# Fitting a nanobody to a YhzD-like protein

An arginine sits among the aromatic residues on the strands of our target, a YhzD-like protein from Laceyella, offering a binder both a positive charge and a long stem to lean on. Our binder is a nanobody. All structures and binding changes here are computed by a model, not measured.

Target: MYHMTVYSENGEVLIDQAVEAATDAAAKQEAHRLLQEKGYETKPHRVFHRTGRLVMFKPHQFDTKTSKATI

Starting nanobody: QVQLAETGGGLVQPGGARTLSCAASESISSFVFMGWYRQAPGKPRELVAEINGDGEKYYGDSLKGRFTISRDNAANTVNLQMNNLAPEDTALYYCNALSFREGRTRHYWGQGTQVTVSS

In silico complex, binder last:
């Protein structure tokens, strides 16, 4: 079982859903497809196995003016 | 409601070392990821380090192996050891955690602890 999160630059959740795949490679391919379809390739995102094994990771970057992120 | 509390900040001289600790109000084993971000004045908040439940570690690109994240299950803390500190490491350091329950994620953030590397 794999899971995907995608966030806006402000930390709002854009995607929070399961990814159906049998392997890390298949999960990465499906997640790449979803990111491209939505135009979210440059947004913060994470794809992980339910055990916490990280498959894809682009860390959060918050607004340069403040540190008041609420997520 | 989860709360994260950072400790270990303060003033340090260049070349010095410091360990930050993050205590959680529930077992740290309940989070799929825990880690540290930092934010310097006028800059975006950036990843410093992250550790998962299996002990796998991920570091931000700019750290050059000077920082080490670790999990202490007995103390219920996630710790960041920072070595060879430089003025560019001056920032507010935030603990962060991600839970995954019932098919949903939640992010949690501490209030931050200031590390200041004085010239």
């Amino acid at each position: 079982m794999y899971h995907m999160t995608v966030y806006s630059e402000n930390g709002e959740v854009l995607i929070d859903q399961a990814v159906e795949a049998a392997t890390d490679a298949a999960a990465k391919q499906e997640a790449h497809r979803l990111l491209q379809e939505k135009g979210y390739e440059t947004k913060p995102h994470r794809v992980f196995h339910r055990t916490g094994r990280l498959v894809m990771f682009k860390p959060h970057q918050f607004d340069t003016k403040t540190s008041k992120a609420t997520i | 409601q989860v709360q994260l509390a950072e400790t270990g900040g303060g003033l340090v001289q260049p070349g010095g070392a410091r360990t930050l600790s993050c205590a959680a109000s529930e077992s740290i084993s309940s989070f799929v990821f825990m880690g540290w971000y930092r934010q310097a004045p006028g800059k975006p908040r950036e990843l410093v380090a992250e550790i998962n439940g299996d002990g796998e570690k991920y570091y931000g690109d700019s750290l050059k192996g000077r920082f080490t994240i670790s999990r202490d299950n007995a103390a219920n803390t996630v710790n960041l050891q920072m070595n060879n500190l430089a003025p560019e490491d001056t920032a507010l350091y935030y603990c962060n955690a991600l839970s995954f329950r019932e098919g949903r994620t939640r992010h949690y953030w501490g209030q931050g602890t200031q590390v200041t590397v004085s010239s």

Numbering runs sequentially along each chain, not by an antibody scheme. Residues belong to the binder unless marked as the target's.

That arginine, target R46, begins in a salt bridge with E50 of CDR2, flanked by F33 of CDR1 and L98 of CDR3. The rest of CDR3 reaches across the target's strands, while framework residues meet the target stretch from F57 to F62. The starting design is our first running best.

## 1. F100P/G103H

Is this variant likely to gain or lose affinity?

Prediction: Likely to lose a great deal. In CDR3, F100 rests against target H3, F48 and R50, while G103 skims target H3 and D16. The variant has no dependable docked structure. Proline removes a broad ring and constrains the backbone, a plausible cause, though histidine may contribute.

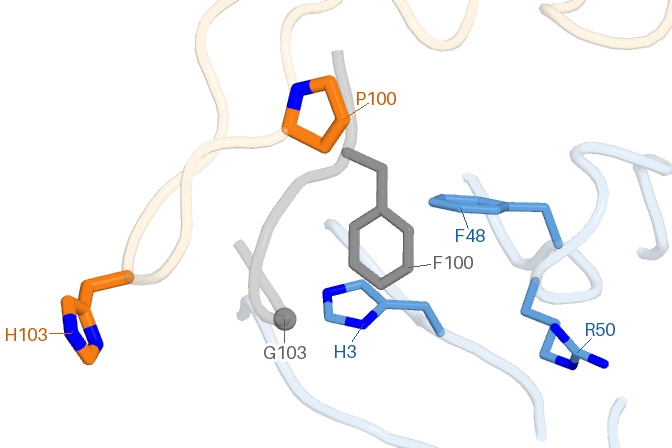
F100P/G103H near target H3, F48 and R50, with old side chains gray, new ones orange and target residues blue. In every panel, a dashed line is a polar contact in that particular model; a bond that most other predictions lack is treated as absent in the text.

## 2. N52M/Y58F

Claim: this variant binds better than the running best. Do you agree?

Prediction: Disagree; it is about equal. In CDR2, methionine gives up the N52 hydrogen bond to the target G52 backbone and leans on target L54. F58 keeps the tyrosine's contact with target L54 and adds target F57. New nonpolar contact may offset the losses, which include the T105 backbone bond to target D16.

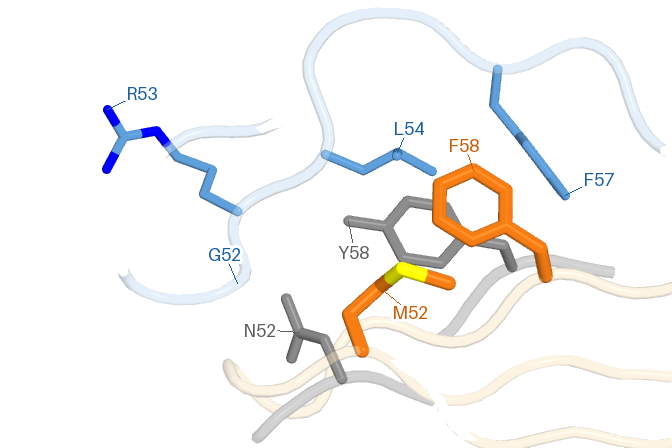
N52M/Y58F near target G52, R53, L54 and F57.

## 3. D54L/H107A

How does this variant compare with the running best in affinity?

Prediction: It comes out ahead and becomes the running best. In CDR2, D54 only grazes target T51, whereas leucine settles against target R53. In CDR3, alanine surrenders the histidine's hydrogen bond to target Y7 and its contact with target I71. The leucine contact may outweigh that loss, but the edits are not separated.

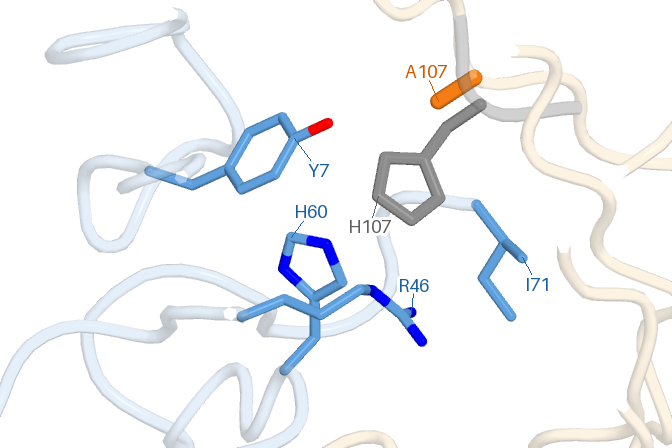
H107A near target Y7, R46, H60 and I71.

## 4. F100V/G103H

Is this pair likely to harm binding?

Prediction: Yes, likely harmful. V100 still meets target F48 but no longer reaches target H3, which H103 merely brushes. Elsewhere, Y37, E50 and L54 each lose a packing contact. Valine may be too short to span the surface that the ring covers.

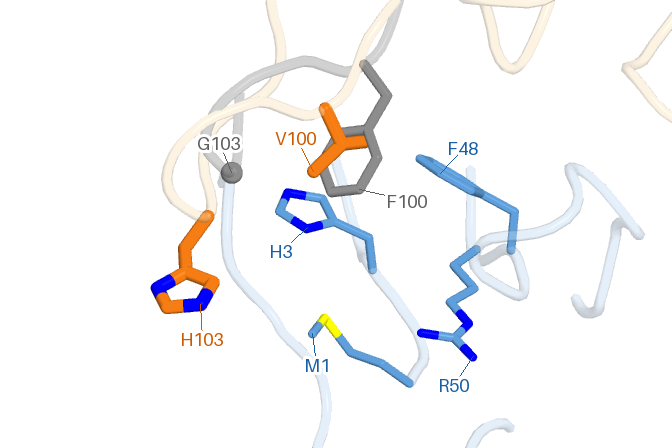
F100V/G103H near target H3, F48 and R50.

## 5. F100P/G103S

Should we expect affinity to rise or fall?

Prediction: It should fall sharply. The F100 ring again leaves target H3 and F48, and no reliable complex emerges. Since small serine at 103 fares as badly as histidine did alongside proline, suspicion falls on the proline.

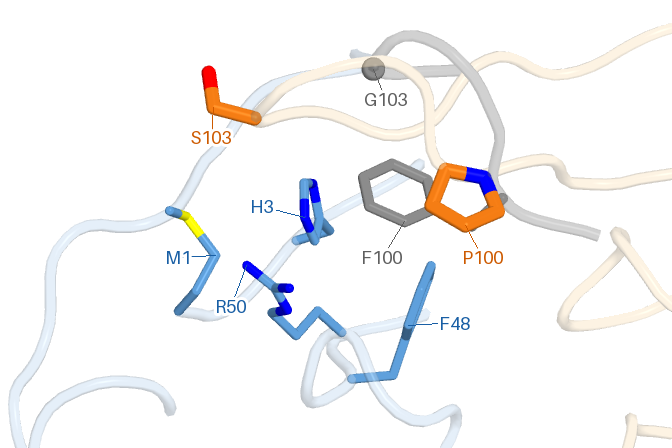
F100P/G103S near target H3, F48 and R50.

## 6. L98T/R104G

Claim: these CDR3 edits make a better binder. Do you agree?

Prediction: Disagree; it binds worse. Threonine replaces leucine's packing against target R46 with a hydrogen bond, while position 104 stays at the fringe near target D16. A new hydrogen bond need not repay lost nonpolar contact, and glycine may also loosen the loop.

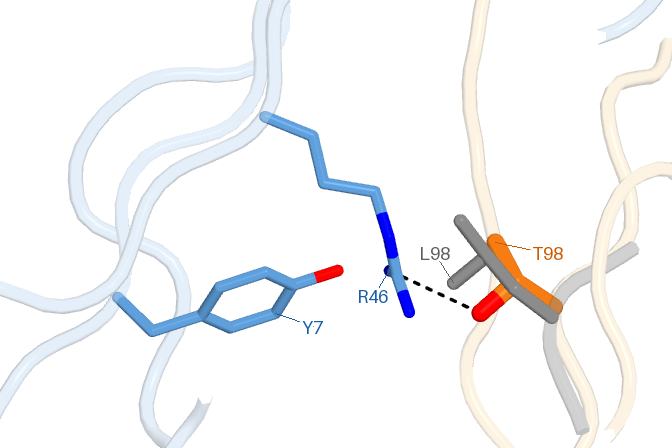
L98T near target Y7 and R46.

## 7. L54I/G103F

Where does this variant stand against the running best?

Prediction: It matches it closely. Isoleucine lies against target R53 just as leucine does, and F103, despite its size, hardly engages target H3. Little changes at the interface, so the added bulk appears tolerated without being useful.

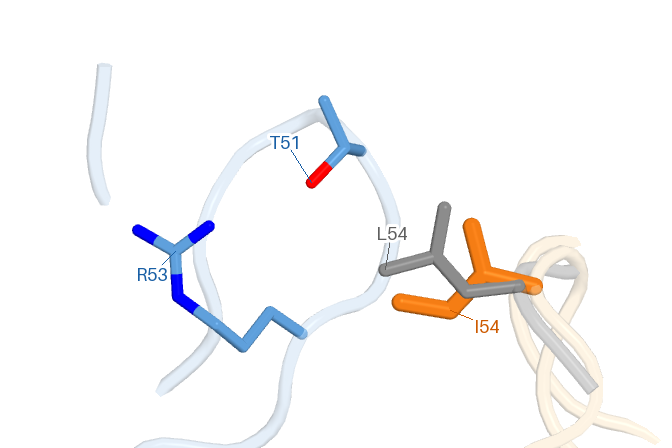
L54I near target T51 and R53.

## 8. L98V/G103V

Are these edits likely to hurt binding?

Prediction: Yes, they likely do. The shorter V98 scarcely reaches target R46, and V103 only skims target H3 and D16. Framework R45 also loses a backbone hydrogen bond with target F62. Either valine could be responsible.

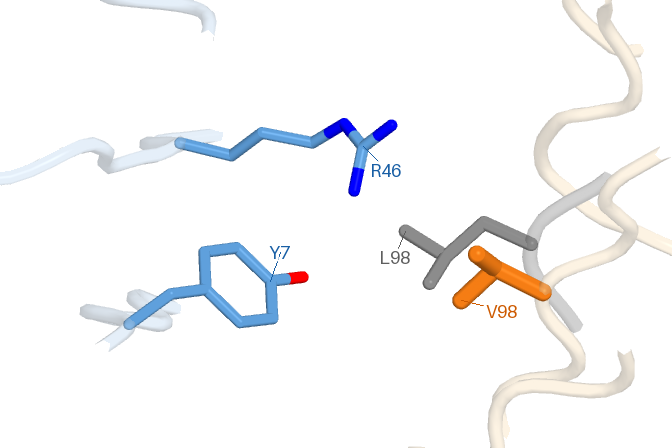
L98V near target Y7 and R46.

## 9. F100L/A107P

Is this variant likely to gain or lose affinity?

Prediction: Likely to lose it. L100 keeps contact with target H3 and F48, but P107 trades a faint touch on target Y7 for one on target T70. The binder shifts, bringing V32 onto target F48 while Y37, E50 and L98 lose packing. Proline may be bending CDR3 out of register.

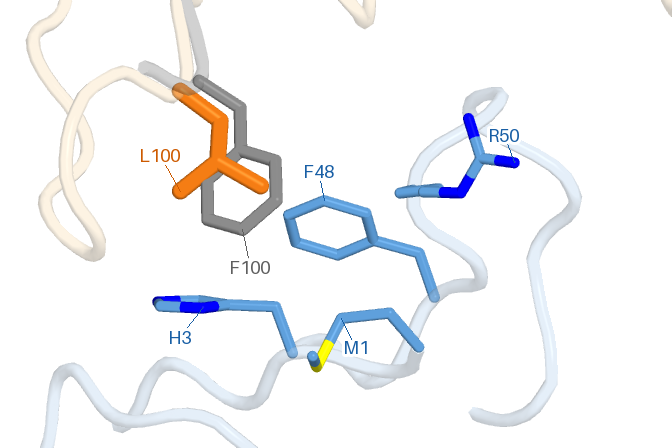
F100L near target H3, F48 and R50.

## 10. E56K/L98P

Claim: this variant beats the running best. Do you agree?

Prediction: Disagree; it binds far worse, with no trustworthy docking. E56 in CDR2 lies at the edge of target R53 and L54, so lysine could bring like charges together. Proline at 98 removes the leucine beside target R46 and may distort the base of CDR3.

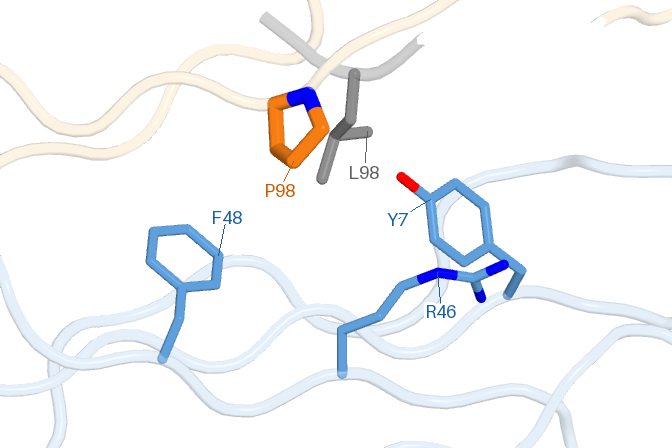
L98P near target Y7, R46 and F48.

## 11. L54R/F100L

How does this variant's affinity compare with that of the running best?

Prediction: The two are about level. R54 rests on target T51 instead of target R53, and L100 retains target H3 and F48. V32 gains contact with target F48 as T105 loses it. Leucine can apparently stand in for the ring in this pairing.

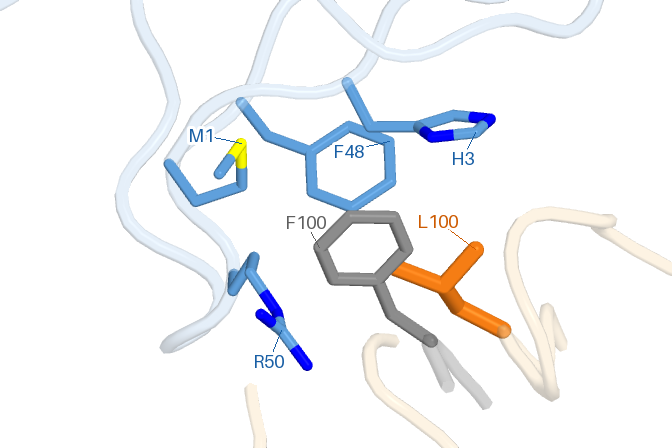
F100L near target H3, F48 and R50.

## 12. N52M/F100M

Is this pair likely to harm binding?

Prediction: Yes, severely, and the model finds no convincing arrangement. The edits remove the N52 hydrogen bond to target G52 and the ring on target H3 and F48. N52M is tolerated alongside Y58F, which points toward the flexible M100, or toward disturbing both contacts at once.

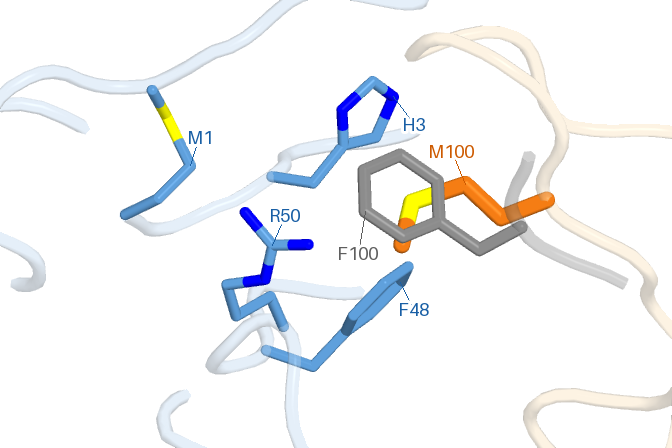
F100M near target H3, F48 and R50.

## 13. N52K/R104K

Would you expect a gain or a loss of affinity?

Prediction: A large loss, with no dependable complex. The edit at 104 preserves the charge at a marginal contact with target D16. K52 is the likelier cause, since it replaces the hydrogen-bonding asparagine with a positive charge beside the loop carrying target R50 and R53.

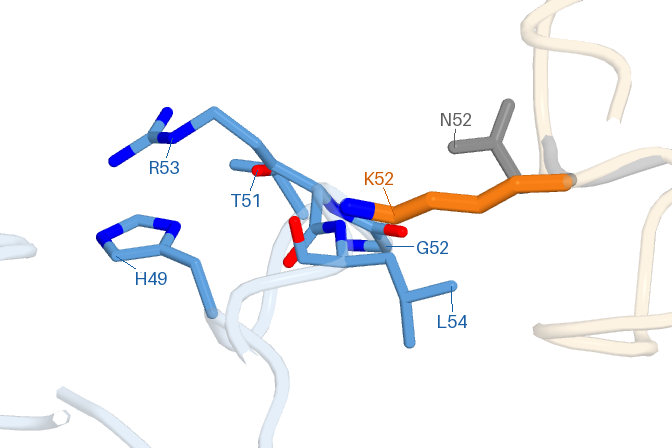
N52K, laid onto the earlier design's pose, near target T51, G52, R53 and L54.

## 14. L98M/T105S

Claim: this variant is the better binder. Do you agree?

Prediction: Disagree; it binds much worse and cannot be placed reliably. T105 in CDR3 nestles among target T5, D16 and F48, hydrogen bonding to target D16 through both backbone and side chain. Serine drops its methyl group, while methionine drops leucine's branching beside target R46. Both may make the fit less definite.

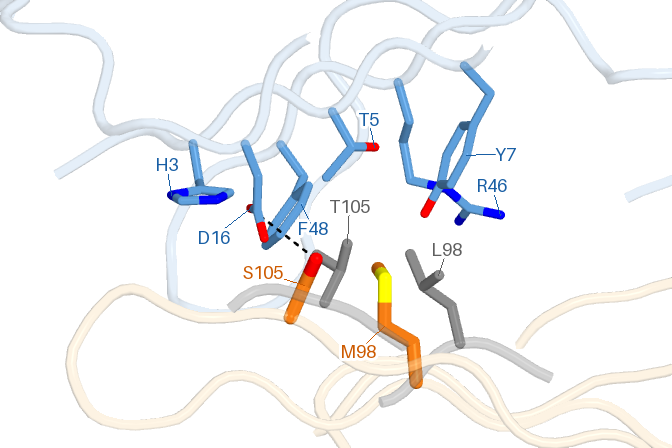
L98M/T105S near target T5, D16, R46 and F48.

## 15. L98I/A107D

How does this variant measure up to the running best?

Prediction: It outperforms it and takes its place. Aspartate packs against target Y7 and hydrogen bonds to it, where alanine hardly reaches. Hydrogen bonds also appear from Y37 to the target H60 backbone and from T105 to target T5. I98 touches target R46 more lightly than leucine, so the contacts suggest D107 as the source, without isolating it.

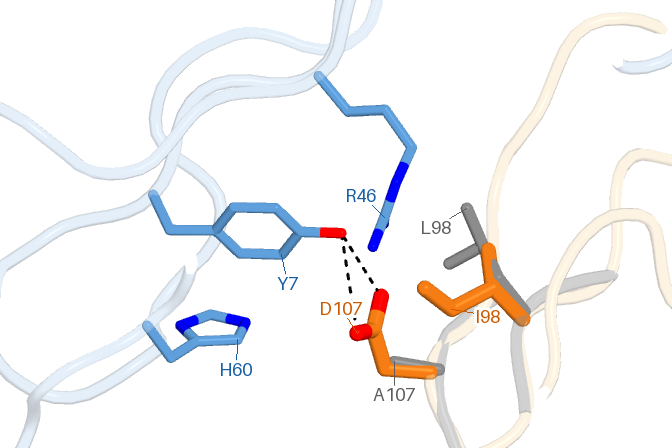
L98I/A107D near target Y7, R46 and H60.

## 16. V32F/G53I

Are these edits likely to be harmful to binding?

Prediction: No, likely beneficial, and the variant becomes the running best. Neither V32 in CDR1 nor G53 in CDR2 has a lasting contact. F32 now lies against target F48, R50 and G52, while I53 just brushes target T51 and G52. The ring probably contributes more, by covering the aromatic residue and its neighboring loop.

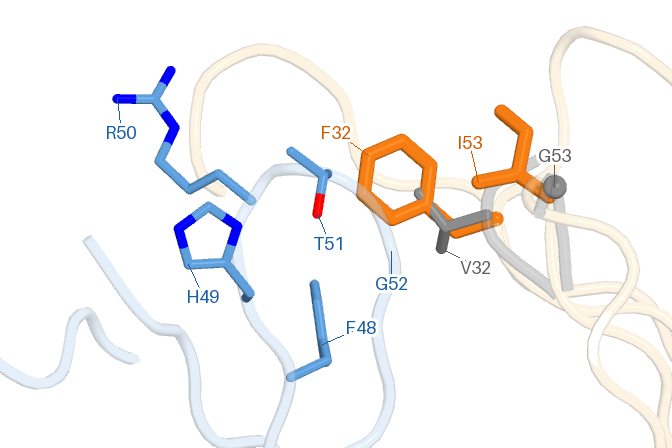
V32F/G53I near target F48, R50, T51 and G52.

## 17. L54D/F100L

Is affinity likely to go up or down?

Prediction: Far down. Restoring aspartate at 54 abandons the packing on target R53, with no salt bridge in return. L100 still meets target H3 and F48, though T105 loses target F48. Since F100L is tolerated with L54R, aspartate looks costly, although the surrounding design has changed since then.

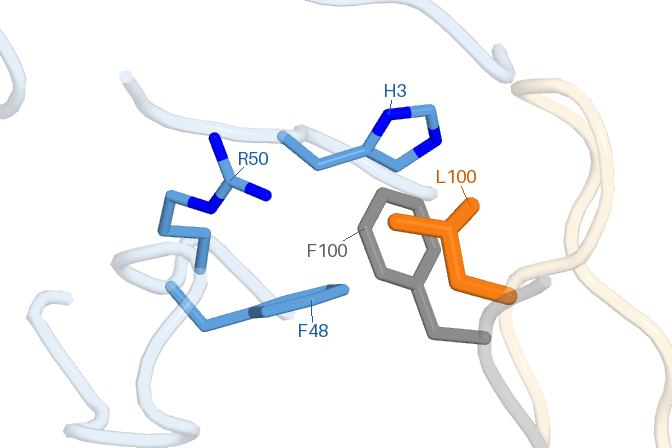
F100L near target H3, F48 and R50.

## 18. S99P/F100L

Claim: this variant improves on the running best. Do you agree?

Prediction: Disagree; it binds far worse. Position 99 in CDR3 has no lasting target contact before or after, L100 keeps the ring's partners, and D107 even adds a hydrogen bond to target H60. The contacts do not explain the drop; proline may strain the loop.

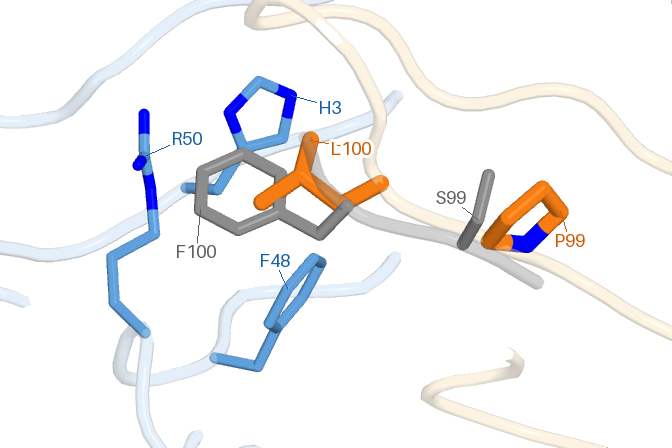
S99P/F100L near target H3, F48 and R50.

## What this target wants

The best design is variant 16, which carries V32F/G53I/D54L/L98I/H107D. It has a confidently modelled interface and is predicted to bind far better than the start.

Final nanobody: QVQLAETGGGLVQPGGARTLSCAASESISSFFFMGWYRQAPGKPRELVAEINILGEKYYGDSLKGRFTISRDNAANTVNLQMNNLAPEDTALYYCNAISFREGRTRDYWGQGTQVTVSS

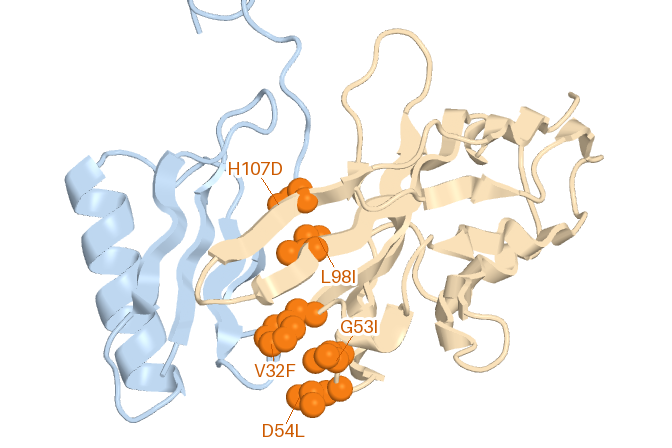
The final complex, with the target pale blue, the binder pale orange and side chains that differ from the start as orange spheres.

The predictions favor aromatic cover for target F48 from F32, F33 and F100; leucine at 100 holds up in only one pairing. Around target R46, they favor leucine or isoleucine at 98, beside the E50 salt bridge. Position 54 suits a side chain with a sizable nonpolar portion to lay against the target's loop.

The favored polar contacts are N52 to the target G52 backbone, T105 to target T5 and D16, and D107 to target Y7. Framework Y37, R45, L47 and W109 hold the target stretch from F57 to F62, though they, like F33 and E50, are never edited.

Bearing in mind that every edit comes paired with another, the predictions argue against proline in CDR3, lysine at 52, aspartate at 54, and smaller or more flexible side chains at 98, 100 and 105.